# Substitutions in a nanobody against an XRE-family regulator

The target is an XRE-family transcriptional regulator from the Terrabacteria group. Its binding site is mostly helical and mixes nonpolar with charged side chains.

Target sequence: MPESFGQRLGRLRALHGWTQQALADRLALSRVAISHFEMGLATPSERTVILLAGLFRLEPHELVADTFYPEGKSLRLPSVAPRYSEVELQLALCARDLAWCERLPAARAEMLLHWQTNLEQLHRNCVDLHERQLIQAMLAQLS

Starting nanobody (VHH): EVQLVESGGGLVQAGGSLRLSCVASGITSGLNLAAWYRQPPGNERDWVATIVGRVPIYADSVKGRFTVSRDNAKNTLYLQMNSLEPEDTATYYCWDFLNRIWGQGTLVTVSS

The two are predicted to dock like this:
């Protein structure tokens, strides 16, 4: 029997070793939203499906194939999804936190230390020259 | 809903200049990690430039001719294109890394 979209989402998330919170962070959504999608209590938008497809390295139609994802929404999905690297995701999350801390200066020192530590480790393990350049550009802004 | 809208494209003679804009709506964190890409007719999208916080990074083919900037108050990313060449003809797209969304694109045509 075909799995529901929610069951597929949970399975794919688990295959990547991600908690619901970790997946939510990657989508800029709440953990509760992920839980509701997995339980079948909410149907993700086309945009959310496109993002999930990119994260799971599937085409959008492959992601929803043989689930009960609504046909009307499925017809509006593109044939390919945008791709991104884990480095680009971490930099996007860092950039979001930096913008947030402009409004909450008390958390700034702890946030800077956290991201400096994480990005230095990411930089040491990164072999792609373009990604290394992006990490270095962000690190320069944390000091 | 998150949306990016590019504008400022058009027809320009070689050697000319254009300024593209990418206005974000529905984004509360701004365009702190964002990029410009372009898709020449019949080709794949090519990376043009990325802004990382306040620091722009450029593809070699556009260094010295293109400048990326951002206006936080307007949630707008800009691409100033100078010394345009026919090879710069493409549809230009804005990309937001956090929300992983493209704009609709704006067409730039550079005539000789």
């Amino acid at each position: 029997m075909p799995e529901s979209f929610g069951q597929r989402l949970g399975r794919l998330r688990a295959l990547h070793g991600w908690t619901q919170q970790a997946l939510a962070d990657r989508l800029a959504l709440s953990r509760v939203a992920i839980s509701h999608f997995e339980m079948g209590l909410a149907t993700p938008s086309e945009r959310t499906v496109i993002l999930l497809a990119g994260l799971f390295r599937l085409e959008p139609h492959e992601l929803v194939a043989d689930t009960f994802y609504p046909e009307g929404k499925s017809l509006r999905l593109p044939s390919v999804a945008p791709r991104y690297s884990e480095v680009e995701l971490q930099l996007a999350l860092c950039a979001r936190d930096l913008a947030w801390c402009e409004r909450l200066p008390a958390a700034r020192a702890e946030m800077l230390l956290h991201w400096q530590t994480n990005l230095e480790q990411l930089h040491r393990n990164c072999v792609d020259l373009h990604e290394r350049q992006l990490i270095q550009a962000m690190l320069a802004q944390l000091s | 809903e998150v949306q990016l809208v590019e504008s400022g494209g058009g027809l320009v003679q070689a050697g000319g200049s254009l300024r593209l804009s990418c206005v974000a709506s529905g984004i509360t964190s701004g365009l702190n990690l964002a990029a410009w890409y372009r898709q020449p007719p019949g080709n794949e999208r090519d990376w043009v430039a990325t802004i990382v916080g306040r620091v722009p990074i450029y593809a070699d083919s556009v260094k010295g001719r293109f400048t990326v900037s951002r206006d936080n108050a307007k949630n707008t990313l800009y691409l100033q294109m100078n010394s345009l060449e026919p090879e710069d003809t493409a549809t230009y797209y804005c990309w937001d890394f956090l929300n992983r969304i493209w704009g609709q694109g704006t067409l730039v045509t550079v005539s000789s």

Numbering is sequential along each chain, without an antibody scheme. Each step alters the parent, the best nanobody so far. All structures and changes in binding are computed, not measured.

## Step 1

Problem: In the binder's CDR2, Val52 rests against target Ala137 and Met138, with a backbone hydrogen bond to Gln141. What does p.Val52Tyr do?

Solution: Predicted affinity decreases, and the parent stays. The variant cannot be placed reliably; tyrosine may be too bulky here.

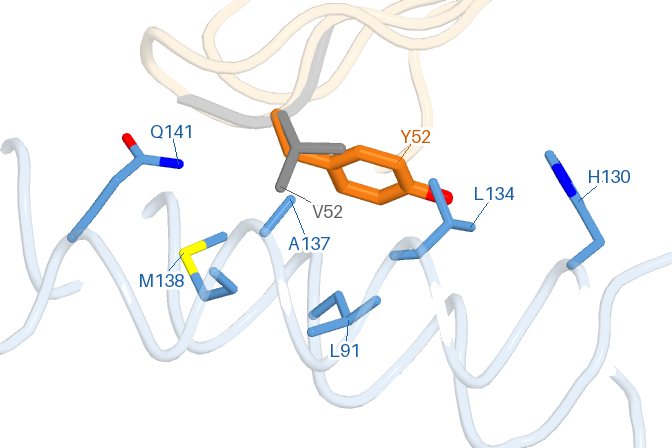
Overlay of p.Val52Tyr on the parent's pose, old side chain gray and new orange, with target residues including Ala137, Met138 and Gln141 blue. Throughout, dashed lines are the polar contacts of just the one model drawn; the text counts only contacts that most of the models share.

## Step 2

Problem: CDR1 Asn32 contacts target Ala95. How does p.Asn32Lys fare?

Solution: It gives a predicted loss, so asparagine remains. The pose is uncertain, but a long, charged side chain may suit this small nonpolar contact poorly.

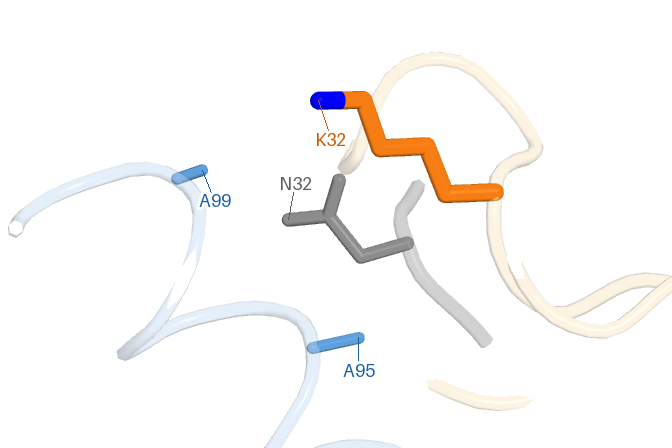
Substitution p.Asn32Lys beside target Ala95 and Ala99.

## Step 3

Problem: CDR2 Val55 lies against target Gln141. What follows from p.Val55Gly?

Solution: Predicted affinity falls, and valine is kept. No dependable pose emerges. Removing the side chain probably sacrifices packing and may loosen the loop.

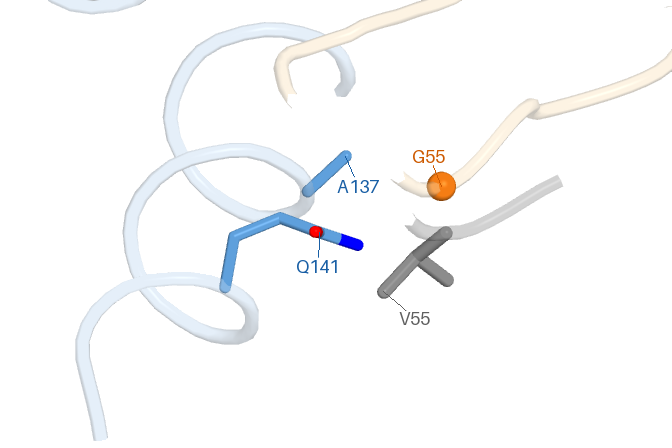
Substitution p.Val55Gly with target Ala137 and Gln141.

## Step 4

Problem: CDR2 Ile57 touches target Gln133 and Leu134. What is the effect of p.Ile57Lys?

Solution: The predicted loss is large, and the parent stands. The new contacts are unresolved, but lysine plausibly lacks the compact, nonpolar shape that fits against Leu134.

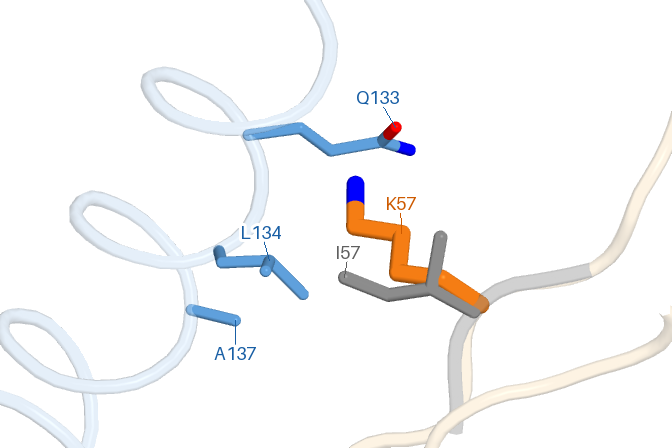
Overlay of p.Ile57Lys on the parent's pose, near target Gln133, Leu134 and Ala137.

## Step 5

Problem: CDR3 Asn99 only grazes target Arg47 and Leu51. How does p.Asn99Gln compare?

Solution: Predicted affinity increases, making this the parent. Gln99 forms a backbone hydrogen bond to target Arg47, while binder Arg100 loses its bond to the backbone of target Arg83. The longer amide may seat the loop better, though this exchange of bonds alone does not explain the result.

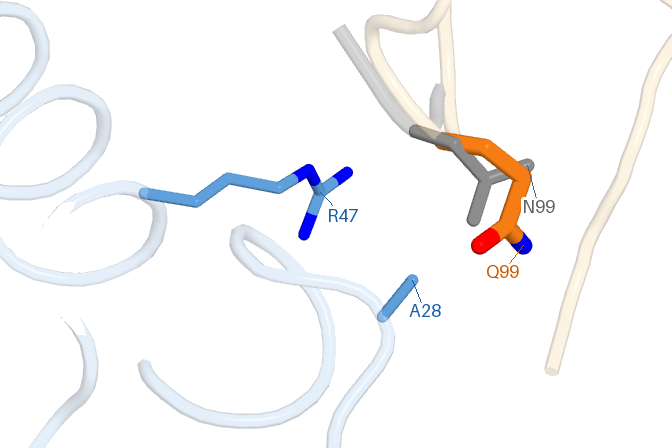
Substitution p.Asn99Gln with target Ala28 and Arg47.

## Step 6

Problem: CDR3 Arg100 leans on target Leu51 and Tyr84. What happens with p.Arg100Lys?

Solution: Predicted affinity decreases sharply, so arginine stays. No trustworthy pose is available. Both residues are positive, which suggests that arginine's reach or flat guanidinium group matters beyond its charge.

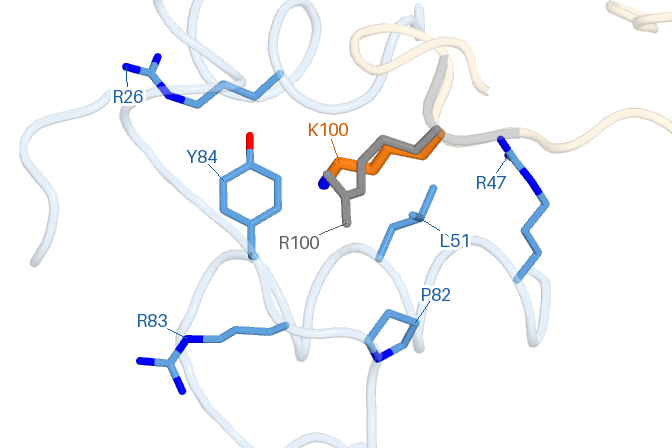
Overlay of p.Arg100Lys on the parent's pose, near target Leu51, Arg83 and Tyr84.

## Step 7

Problem: CDR1 Ser29 makes marginal contact with target Ala99. What does p.Ser29Pro bring?

Solution: Predicted affinity is essentially unchanged, and serine is retained. Proline does pack against Ala99, but this contact apparently adds little.

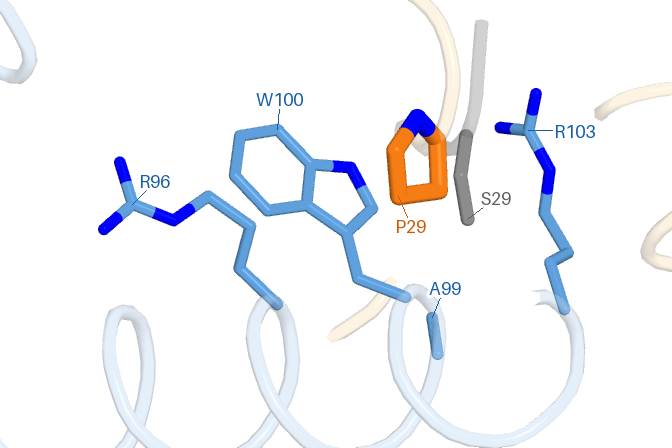
Substitution p.Ser29Pro near target Arg96, Ala99 and Trp100.

## Step 8

Problem: CDR2 Arg54 makes a backbone hydrogen bond to target Gln141. How does p.Arg54Leu fare?

Solution: A predicted loss leaves the parent in place. The variant's position is uncertain. Leucine could make the same backbone bond, so the cost may lie in removing positive charge near target Glu102.

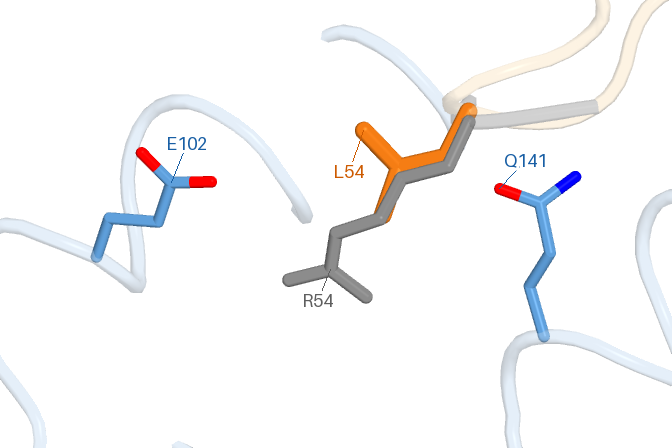
Substitution p.Arg54Leu with target Glu102 and Gln141.

## Step 9

Problem: CDR3 Phe97 sits against target Glu88. What results from p.Phe97Arg?

Solution: Predicted affinity drops steeply, and phenylalanine stays. Although arginine could in principle pair with glutamate, no reliable pose supports this. The aromatic ring's packing may matter more.

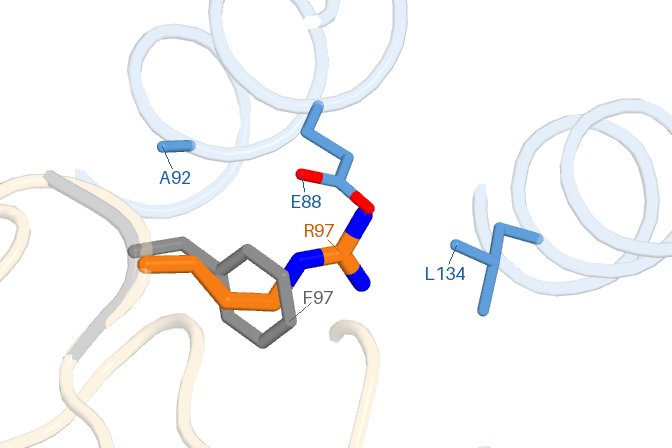
Overlay of p.Phe97Arg on the parent's pose, near target Glu88, Ala92 and Leu134.

## Step 10

Problem: CDR2 Gly53 scarcely reaches target Met138 and Gln141. What does p.Gly53Leu do?

Solution: It brings a predicted gain and is carried forward. Leucine contacts target Ala95, Leu98, Met138 and Gln141, probably filling a largely nonpolar space that glycine leaves empty. This seems to outweigh the contacts lost by binder Asn32 with target Ala95 and by binder Arg100 with target Tyr84.

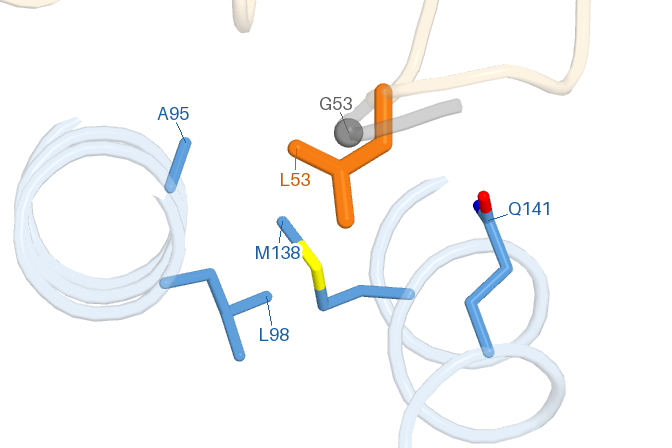
Substitution p.Gly53Leu among target Ala95, Leu98, Met138 and Gln141.

## Step 11

Problem: Binder Leu53 now touches target Ala95, Leu98, Met138 and Gln141. What follows from p.Leu53Trp?

Solution: Predicted affinity increases greatly, and this variant becomes the parent. Tryptophan keeps those contacts and adds target Ala99 and Glu102. Binder Arg54 gains a salt bridge to Glu102, and the binder's Asn32 and Arg100 contacts return. The broad indole ring likely fills the space more completely while letting other side chains settle.

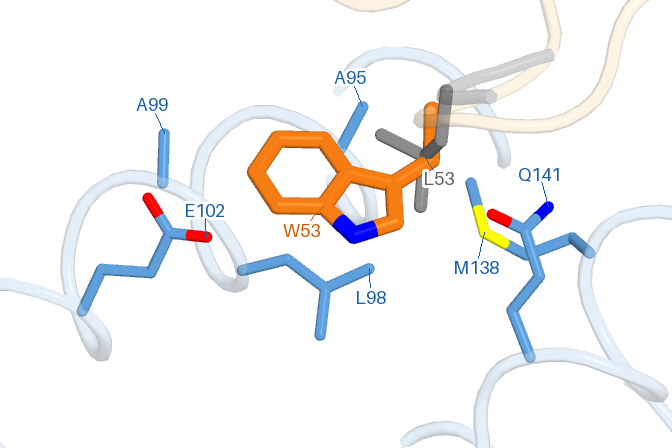
Substitution p.Leu53Trp among target Leu98, Ala99, Glu102 and Met138.

## Step 12

Problem: Binder Gln99 has a backbone hydrogen bond to target Arg47. How does p.Gln99Ser compare?

Solution: Predicted affinity decreases, so glutamine remains. Serine keeps the bond, and binder Arg100 regains its bond to the backbone of target Arg83. These contacts leave the result unexplained.

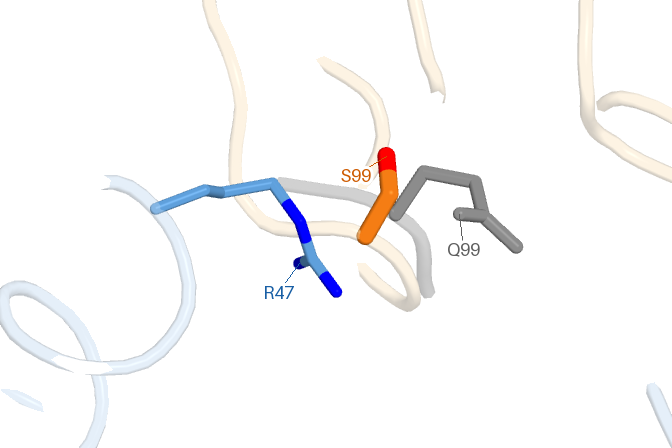
Substitution p.Gln99Ser beside target Arg47.

## Step 13

Problem: In this parent, binder Ile57 meets target Gln133, Leu134 and Ala137. What happens with p.Ile57Tyr?

Solution: There is a large predicted loss, and isoleucine is kept. Tyrosine retains Leu134 and Ala137 but loses Gln133. Binder Trp47 and Thr50 lose target His130 and Leu134, respectively. Binder Asn72 gains a hydrogen bond to target Glu102, and binder Leu98 touches target Leu93, evidently without compensating. Together with the lysine result, this suggests a need for a compact aliphatic side chain.

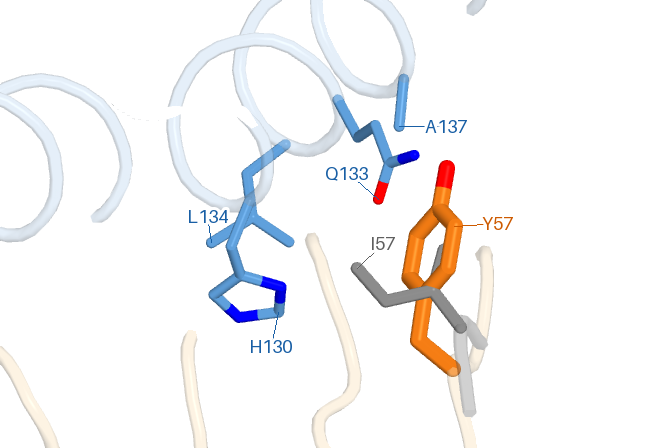
Substitution p.Ile57Tyr with target His130, Gln133, Leu134 and Ala137.

## Step 14

Problem: CDR1 Leu33 rests on target Leu91 and Ala92. What is the effect of p.Leu33Tyr?

Solution: Predicted affinity falls sharply, and the parent stands. Tyrosine adds contact with target Glu88, but the pose shifts. Binder Asn32, Val55 and Asn72 gain contacts, while binder Trp47, Thr50 and Val52 lose target His130, Leu134 and Ala137, respectively. The larger ring may lever the nanobody away from that helix.

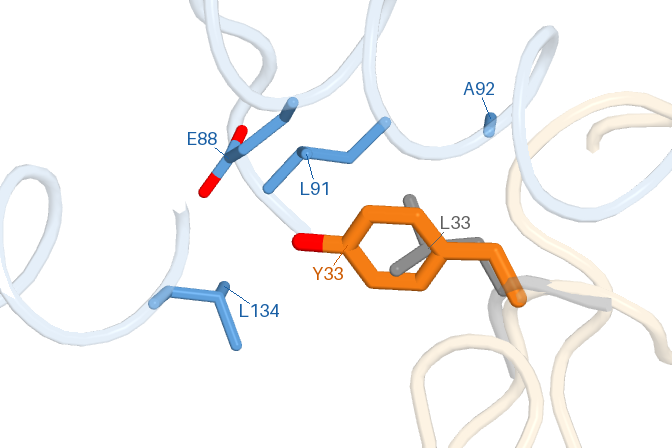
Substitution p.Leu33Tyr, with the parent laid onto the new pose, near target Glu88, Leu91 and Ala92.

## Step 15

Problem: Binder Phe97 still contacts target Glu88. How does p.Phe97Met fare?

Solution: The predicted loss is large, so phenylalanine remains. The pose is unresolved. Since nonpolar methionine and charged arginine both do poorly, the rigid aromatic shape is probably what counts.

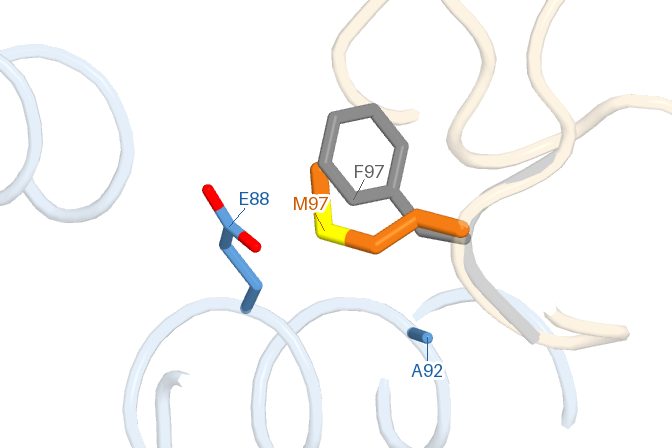
Overlay of p.Phe97Met on the parent's pose, near target Glu88 and Ala92.

## What this target wants

The best design, from step 11, carries p.Gly53Trp + p.Asn99Gln. It shows a large predicted gain over the start, and its interface is modelled with moderate confidence.

Final sequence: EVQLVESGGGLVQAGGSLRLSCVASGITSGLNLAAWYRQPPGNERDWVATIVWRVPIYADSVKGRFTVSRDNAKNTLYLQMNSLEPEDTATYYCWDFLQRIWGQGTLVTVSS

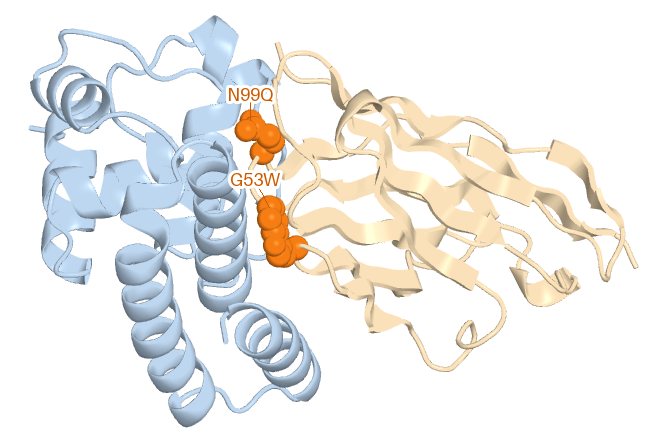
The final complex, target pale blue and binder pale orange, with the substituted side chains Trp53 and Gln99 as orange spheres.

The predictions favor a large aromatic at binder position 53, spanning the helical surface from target Ala95 across to Met138, with Arg54 beside it pairing with target Glu102. They favor keeping the binder's branched aliphatic residues Leu33, Val52, Val55 and Ile57. In CDR3, they prefer Phe97 against target Glu88, Gln99 by target Arg47, and Arg100 on target Leu51 and Tyr84.

On the binder, they disfavor tyrosine at 33, 52 or 57, new positive charges at 32, 57 or 97, and glycine at 55. Added bulk appears useful where there is room for it, and even mild exchanges such as p.Arg100Lys or p.Phe97Met can bring large predicted losses.